# Designing an antibody against a DUF4351 domain-containing protein

Target, a DUF4351 domain-containing protein from Alphaproteobacteria: MHETGDNYLDPLRKAEGKAETLLRLLERRFPPVPETRRAQVQAATVEQLDAWLDAVLDAPDLDAVFEVTAH

Starting antibody Fv, with heavy chain (HC) and light chain (LC) each numbered sequentially: VH: QVQLVESGPEMRKPGESLKISCKTSGYTFTKYVIAWVRQLPGKGLQWMGIIFPGFGIIRYHPSVQGHVTMSTDSSLTTAYLQWSSLKASDTGIYYCARLLGKLSSAPFLGSWGQGTLVTVSS VL: DIQLTQSPDSLAVSLGERATINCKSSQSLYDSYYKQNALAWYQHKSGQPPKLLFFWASIRASGVSDRFSGSGSGTDFTLTIDNLQAEDVALYYCQHGLDANSNFGQGTKLEIK

The two are predicted to dock like this:
């Protein structure tokens, strides 16, 4: 009997993927994205990344995205 | 150009605490997963856990869960491994390593520190 | 947990000859997320950190001599060293990466006969 592996990498891969997607969307909408904002994305919680991802398509500018806070 | 430089050799008695360090340079510290791997006397390589410094996500190998703590200081681009109470069986060489690239690309260890010898004896 | 069994535990090979090291896993190492066989090879020389030789079973890491080759899929993998040289004396490890418990094989000691 083989235990189906709990994918211990999933939380890490999800965070990496969300940050990459957010940065890609930010560059498409608001180029160029400053290094300070890139660093902010790379250090954010998954919940904060989700909040910014929800905002990025409708935000009027770059700063408006980062004004959204996670609950 | 990626470098991982570990702290020097340590001598300790059972029950003592210890924190060893892995100073990184040459890359964006928060973008890459770091692993700790040890080699106990007469044994092969054993990974101990991984940490994603920017996101603060940590996963331990079950054999060391609850015995060691991994942490980072992003302002110093440094990863840490620490024990609150060492055992003689912790004697060994401890390596830090960075993944070859992004975790989404491959989960293998490309860049390695030089190793920290930890000796725990009465 | 996936078990990796290397064979042989040690071998001695004459200079200029071929060394062959096998790694067998208790289950397939094909990873559906990466769409690759999640197997790496490392060289560990005395007094040095481990060095990545191959990843995804057969992809050569930077700076690895073309005398080395990696092959295999599923549960059976091979590291081959042609034209063995003195600098190849080391321990060799396989590693899987299918889950967070990225385990290593027991290692194979390679010596000059």
């Amino acid at each position: 009997m083989h235990e189906t592996g709990d994918n211990y990498l999933d939380p890490l891969r999800k965070a990496e993927g969300k940050a990459e997607t957010l940065l890609r969307l930010l560059e498409r909408r608001f180029p160029p994205v400053p290094e300070t904002r890139r660093a902010q994305v790379q250090a954010a919680t998954v919940e904060q990344l989700d909040a910014w991802l929800d905002a990025v398509l409708d935000a009027p500018d770059l700063d408006a995205v980062f004004e959204v806070t996670a609950h | 150009q990626v470098q991982l430089v570990e702290s020097g050799p340590e001598m300790r008695k059972p029950g003592e605490s210890l924190k060893i360090s892995c100073k990184t340079s040459g890359y964006t510290f928060t973008k890459y997963v770091i692993a700790w791997v040890r080699q106990l006397p007469g044994k092969g390589l054993q990974w101990m856990g991984i940490i994603f410094p920017g996101f603060g996500i940590i996963r331990y190998h079950p054999s060391v869960q609850g015995h060691v703590t991994m942490s980072t200081d992003s302002s110093l681009t440094t990863a840490y491994l620490q024990w609150s109470s060492l055992k003689a069986s912790d004697t060994g060489i401890y390596y830090c390593a960075r993944l070859l690239g992004k975790l989404s690309s491959a989960p293998f260890l490309g860049s390695w520190g030089q190793g920290t010898l930890v000796t725990v004896s009465s | 947990d996936i078990q990796l069994t290397q064979s042989p535990d040690s071998l001695a090979v004459s200079l200029g000859e071929r060394a062959t090291i096998n790694c067998k896993s208790s289950q397939s190492l094909y990873d559906s997320y990466y769409k690759q066989n999640a197997l790496a090879w490392y060289q560990h020389k005395s007094g040095q950190p481990p060095k990545l030789l191959f990843f995804w079973a057969s992809i050569r890491a930077s700076g690895v001599s073309d005398r080395f080759s990696g092959s295999g899929s599923g549960t059976d993998f091979t590291l081959t060293i042609d034209n063995l040289q003195a600098e190849d004396v080391a321990l060799y490890y396989c590693q899987h990466g299918l889950d967070a418990n990225s385990n290593f094989g027991q290692g194979t000691k390679l010596e000059i006969k």

All structures here are models, and the binding effects estimated from them have not been tested experimentally.

## The loops around target residues R13, E16 and L12

The first mutant, LC Y33->R/D99->T/S102->G, is predicted to diminish binding. In the parent sequence, LC Y33 lies against target R13, LC D99 grazes target D6, and LC S102 has no lasting contact. The mutant cannot be placed reliably on the target. Arginine beside R13 could bring charge repulsion, but the three mutations cannot be judged separately.

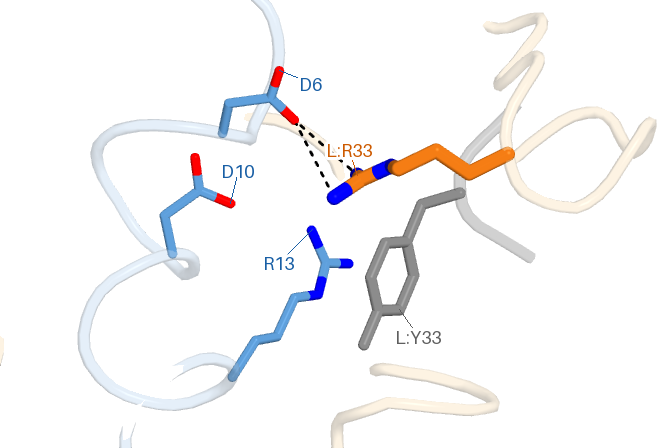
LC Y33->R near target D6, D10 and R13, with the old side chain gray, the new one orange and target residues blue. In every panel, a dashed line is a polar contact in that particular model; the description keeps to bonds found in a majority of the models.

HC S104->R gives a large predicted loss. This CDR-H3 serine hydrogen-bonds to target E16 through both its backbone and its hydroxyl. Arginine might seem a natural partner for glutamate, yet no dependable binding mode emerges. Its long side chain probably cannot reproduce the serine's close-range geometry.

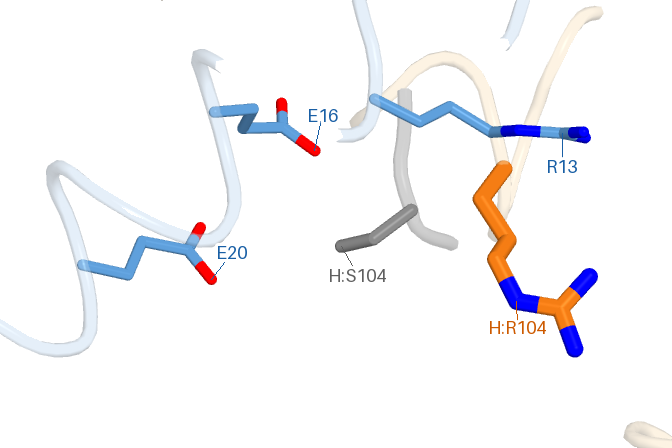
HC S104->R laid onto the parent's pose, beside target R13, E16 and E20.

With HC V33->T, predicted affinity falls sharply. The CDR-H1 valine rests on target L12, whereas the threonine mutant has no well-defined position on the target. The two side chains are almost the same shape, so the likely cost is putting a hydroxyl into a hydrophobic contact.

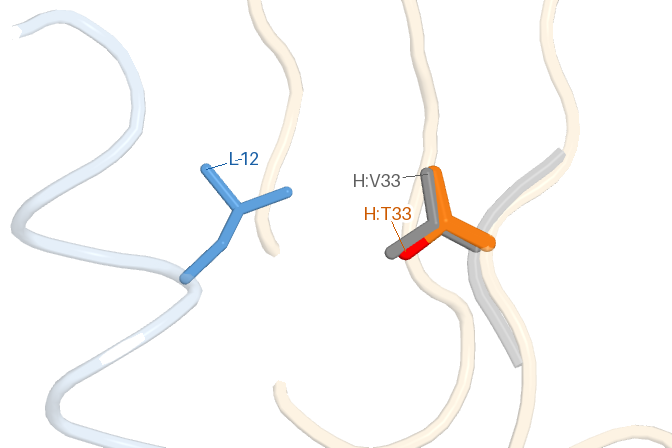
HC V33->T laid onto the parent's pose, next to target L12.

HC K102->R makes the modelled interaction much weaker. The CDR-H3 lysine lies against target E20 and forms a salt bridge with it, but with arginine the complex becomes uncertain. Positive charge alone is evidently insufficient, perhaps because the broad guanidinium group fits less easily than an amine.

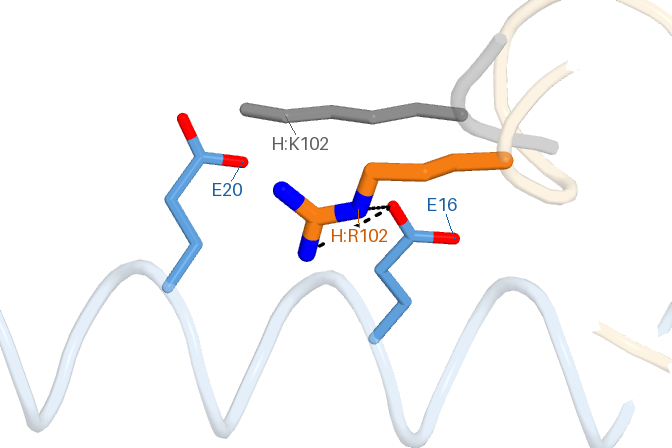
HC K102->R with target E16 and E20.

HC F52->D is predicted to diminish binding greatly. The CDR-H2 phenylalanine covers target L12 and E16, and the mutant finds no convincing pose. Aspartate removes a broad nonpolar surface and brings negative charge toward a glutamate, both plausible penalties. The starting design remains the parent sequence.

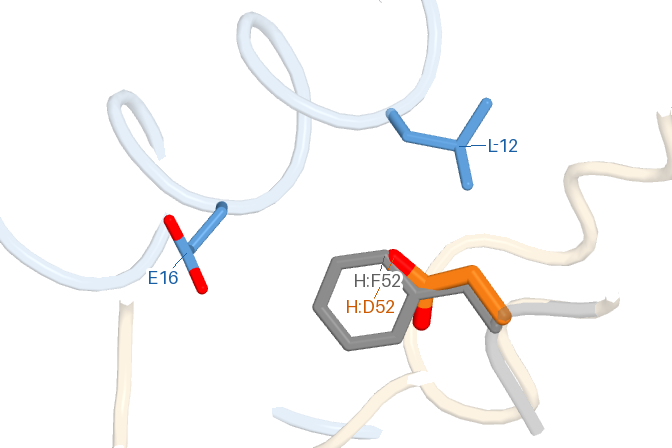
HC F52->D laid onto the parent's pose, facing target L12 and E16.

## The patch around target Y8 and P11

LC G97->T produces a predicted gain. The CDR-L3 glycine has no steady partner, and threonine only brushes target Y8 and L9. More happens nearby: HC P107 now meets L9, and LC S102 hydrogen-bonds to Y8. HC K102 loses its packing against target E20 but keeps the salt bridge. Threonine may help indirectly, by filling a small space and settling the neighboring loops. The mutation joins the parent sequence.

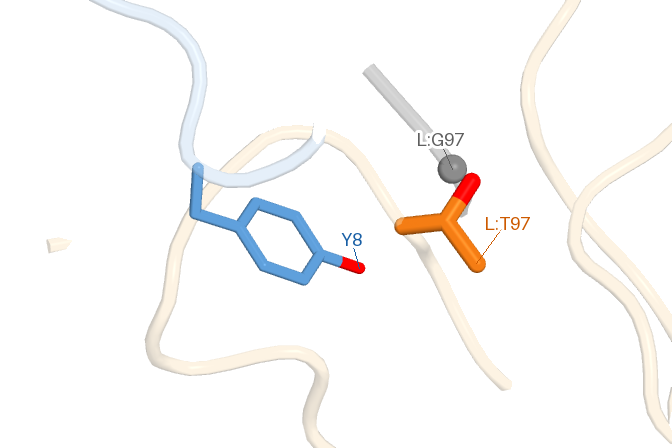
LC G97->T beside target Y8.

Predicted affinity falls steeply with HC I57->D. This CDR-H2 isoleucine nestles against target P11 and L12, and the aspartate mutant has no reliable placement. A carboxylate here would probably have to shed water without finding a polar partner, echoing the other polar replacements around L12.

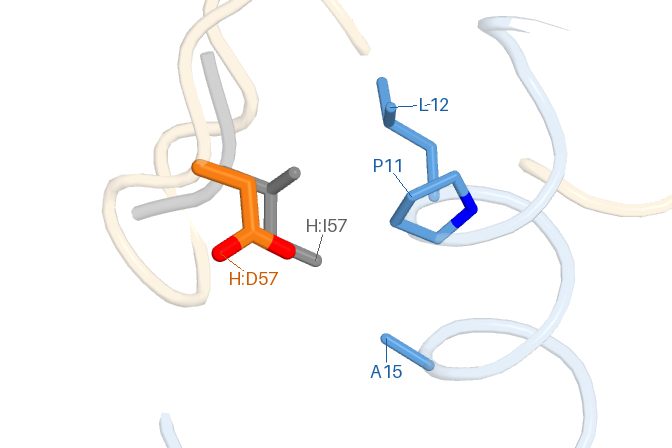
HC I57->D laid onto the parent's pose, near target P11, L12 and A15.

HC R59->P also brings a large predicted loss. In the current parent sequence, this CDR-H2 arginine lies along target Y8, while proline leaves the binding mode unresolved. Proline lacks the reach of a long side chain, and its constrained backbone may distort the strand that carries it.

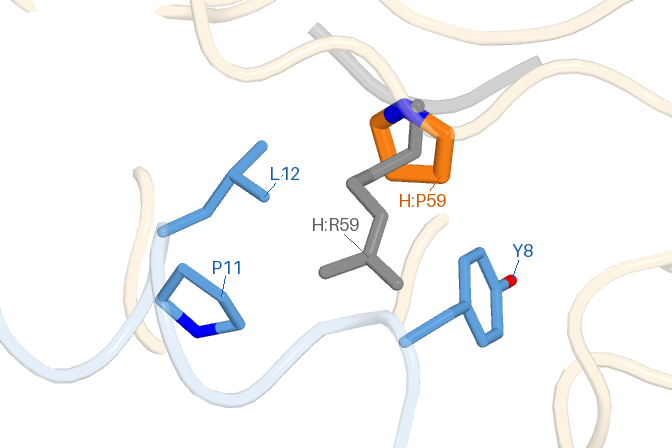
HC R59->P laid onto the parent's pose, with target Y8, P11 and L12.

## The tip of CDR-H2 and the edge of CDR-L1

With HC G54->R, the modelled interaction gets far weaker. Glycine only skims target Q42 and A43. Arginine hydrogen-bonds to the backbone of target V41 and Q42, and both bonds to and leans on the Q42 side chain. However, neighboring HC F55 gives up target A19 and Q42 while picking up V46. The added bonds apparently fail to pay for this rearrangement, or for losing glycine's flexibility at the turn.

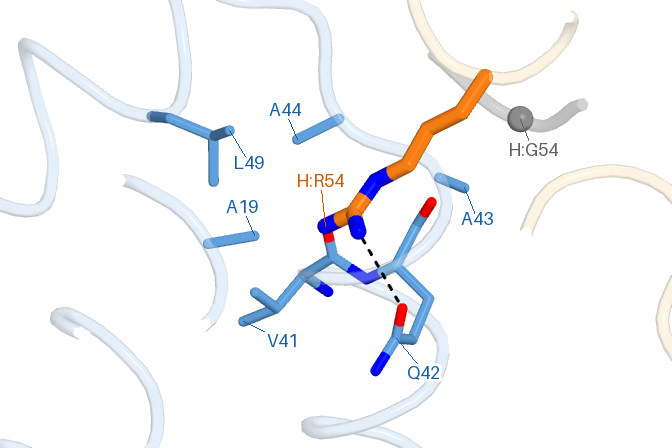
HC G54->R among target A19, V41, Q42, A43, A44 and L49.

HC F55->K is predicted to boost binding. Phenylalanine lies against target A15, E16, A19 and Q42. Lysine keeps the A15 contact, reaches target L49, and hydrogen-bonds to the backbone of Q42 and A44. HC T30 also gains a bond to the Q42 backbone and contact with target A43.

Here a target helix ends and runs into a loop. Helix ends of this kind expose carbonyl oxygens, so lysine plausibly caps them with its amine while its hydrocarbon stem serves the nonpolar residues. The mutation is carried forward.

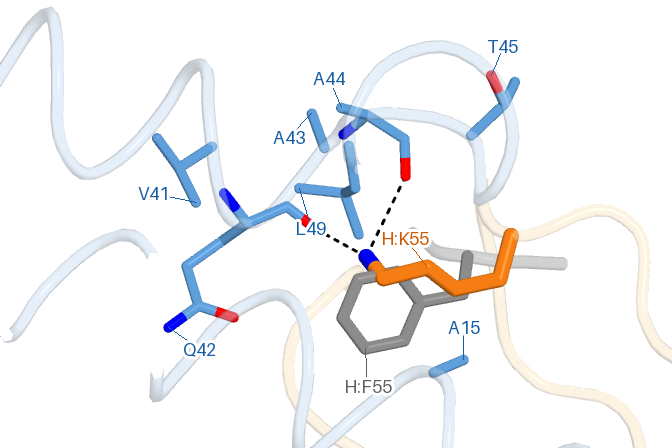
HC F55->K with target A15, the V41 to T45 stretch and L49.

LC Y33->G causes a large predicted loss. The CDR-L1 tyrosine's contact with target R13 disappears, and LC A100 loses touch with target Y8. Since this mutation stands alone, it supports a role for the ring, which probably offers the arginine a flat surface and helps position the light chain.

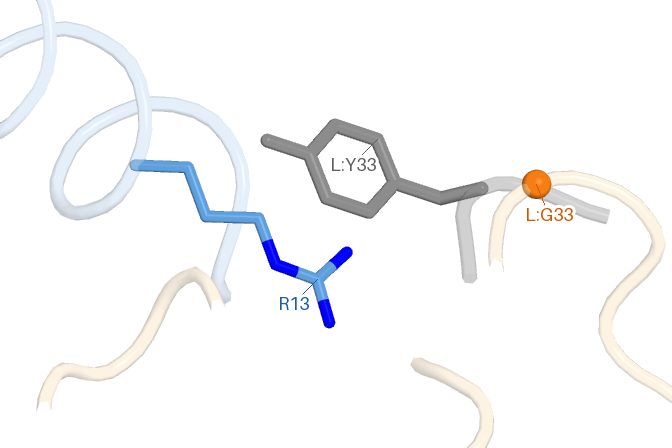
LC Y33->G opposite target R13.

For HC K55->I, predicted affinity falls a long way, and the pose is no longer trustworthy. Isoleucine could in principle replace some of lysine's nonpolar contact with target A15 and L49, but its side chain cannot hydrogen-bond to the backbone of Q42 and A44. Phenylalanine did support a complex earlier, so isoleucine's short, branched shape may also be at fault.

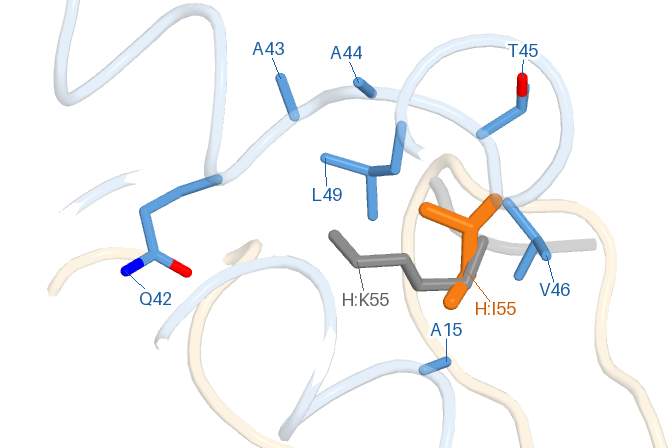
HC K55->I laid onto the parent's pose, near target A15, Q42 to V46 and L49.

## Contacts from CDR-H3, CDR-H1 and CDR-L3

The mutant HC K102->Y/S104->H/P107->F is predicted to diminish binding severely. In the parent sequence, these CDR-H3 positions supply the salt bridge to target E20, hydrogen bonds to E16 and contact with L9, respectively. No credible complex is modelled with the three aromatic replacements. Lost charge, crowding and altered loop shape are all possible causes.

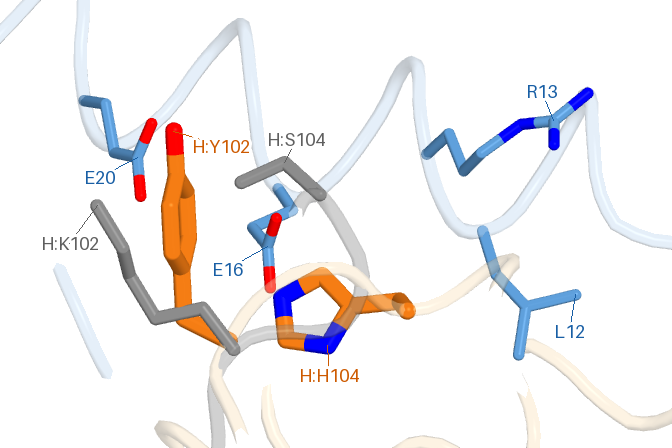
HC K102->Y/S104->H laid onto the parent's pose, beside target L12, R13, E16 and E20.

HC T30->E leaves predicted affinity essentially unchanged. The CDR-H1 threonine hydrogen-bonds to the backbone of target Q42 and touches A43. Glutamate drops the bond but lies against both residues, apparently an even exchange. The parent sequence keeps threonine.

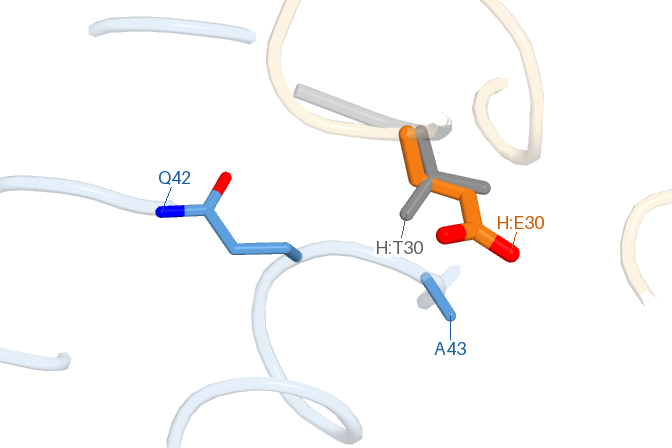
HC T30->E next to target Q42 and A43.

LC T97->R makes the modelled interaction much weaker. Threonine lightly touches target Y8 and L9, while arginine grazes only L9. HC W47 trades its packing on Y8 for a hydrogen bond, and the HC R59 backbone also bonds to Y8. Meanwhile, the contacts of HC P107 with L9 and LC S102 with Y8 vanish. Both had arrived with threonine, suggesting that this space suits a compact side chain and is disrupted by a long, charged one.

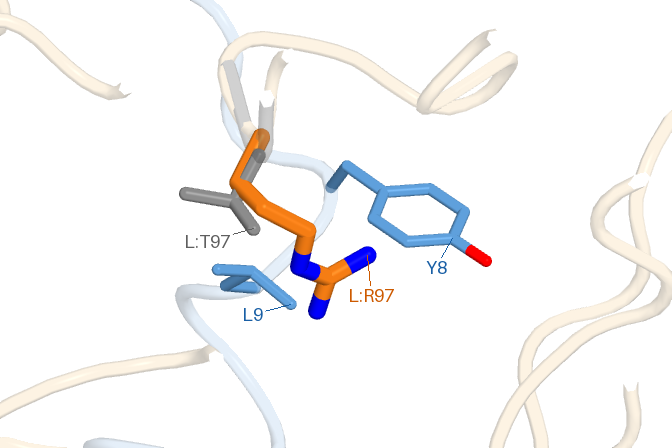
LC T97->R near target Y8 and L9.

## HC position 103 and the surrounding interface

With HC R59->K/L103->I/LC A100->L, predicted affinity rises. At HC 59, arginine's contact with target Y8 gives way to lysine's with P11. HC I103 retains leucine's contacts with target L9, L12 and R13 and its backbone hydrogen bond to E16, and now also presses against E16. LC L100 meets Y8 as alanine did, with a larger nonpolar side chain.

In addition, HC K102 gains contact with target E16, and the LC T97 backbone bonds to Y8. The fit seems closer at both sites, although no single mutation can take the credit. All three enter the parent sequence.

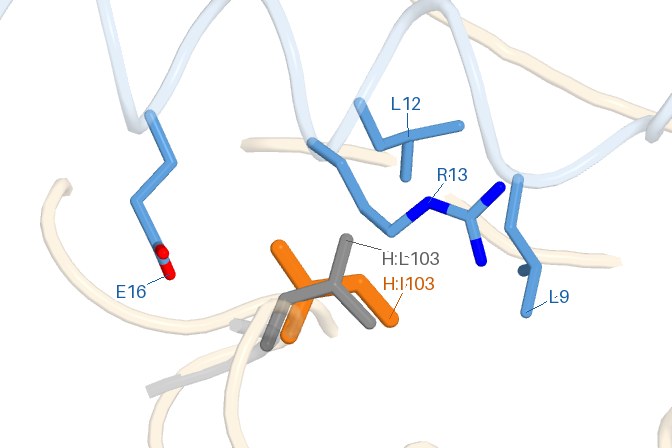
HC L103->I against target L9, L12, R13 and E16.

HC L100->S/I103->L/LC L100->A gives a large predicted loss. This mutant reverses two of the preceding mutations. HC L103 and HC K102 both lose packing against target E16, and a backbone hydrogen bond between HC G54 and target T45 disappears, though LC A100 still meets Y8. Neither leucine nor serine at HC 100 has a steady target contact, so any effect there is presumably on the support of CDR-H3. The contacts cannot apportion the loss.

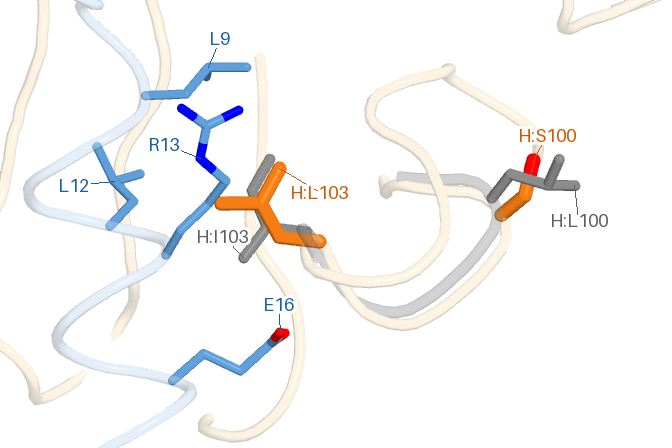
HC I103->L and HC L100->S, shown with target L9, L12, R13 and E16.

HC K55->Y/I103->L/LC Y33->F is predicted to diminish binding substantially. HC Y55 touches target A15, E16, A19, Q42 and L49 and hydrogen-bonds to Q42, but lacks lysine's bonds to the Q42 and A44 backbone. HC L103 again gives up packing on E16, while LC F33 preserves the contact with target R13.

Elsewhere, HC T30 loses target Q42 and A43, HC F52 loses A15, and HC K59 gains L12. Losing the lysine cap is a plausible contributor, although it is not isolated here. The parent sequence stays as it is.

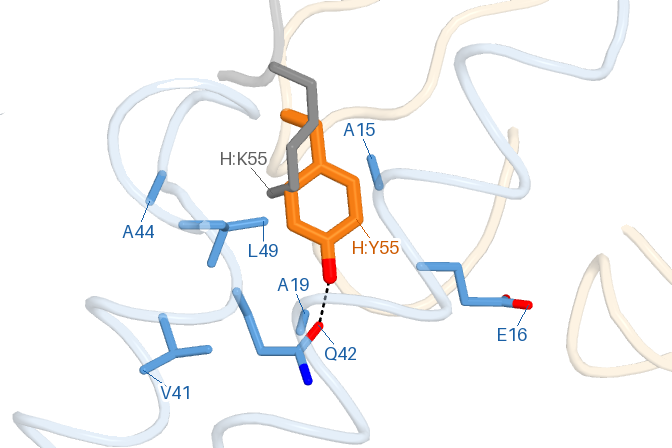
HC K55->Y among target A15, E16, A19, V41, Q42, A44 and L49.

## What this target wants from a binder

The best design carries HC F55->K/R59->K/L103->I/LC G97->T/A100->L. Its interface is modelled with confidence, and it shows a large predicted gain over the starting antibody.

Final sequence: VH: QVQLVESGPEMRKPGESLKISCKTSGYTFTKYVIAWVRQLPGKGLQWMGIIFPGKGIIKYHPSVQGHVTMSTDSSLTTAYLQWSSLKASDTGIYYCARLLGKISSAPFLGSWGQGTLVTVSS VL: DIQLTQSPDSLAVSLGERATINCKSSQSLYDSYYKQNALAWYQHKSGQPPKLLFFWASIRASGVSDRFSGSGSGTDFTLTIDNLQAEDVALYYCQHTLDLNSNFGQGTKLEIK

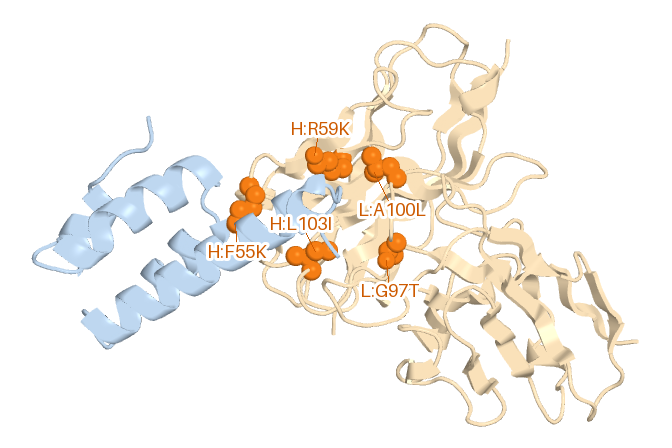
The final complex, with the target pale blue, the antibody pale orange and side chains that differ from the start as orange spheres.

The predictions favor a nonpolar cradle for target L12, built from HC V33, I50, F52, I57 and I103. Beside it, target E16 suits the small hydrogen-bonding HC S104, E20 suits the lysine at HC 102, and R13 suits an aromatic ring at LC 33.

Around target Y8, L9 and P11, the models favor a compact threonine at LC 97, with HC W47 and P107 providing nonpolar contact. HC K59, HC I103 and LC L100 are supported as a group. At the helix end near target Q42 and A44, the preferred arrangement is glycine at HC 54 followed by lysine at HC 55, whose amine reaches the target backbone. HC 30 accepts either threonine or glutamate.

The predictions argue against polar or acidic groups around target L12, proline at HC 59, removal of the LC 33 ring, and arginine at HC 54, 102 or 104 or at LC 97. They favor side chains that fit without displacing their neighbors, even over those that offer extra hydrogen bonds.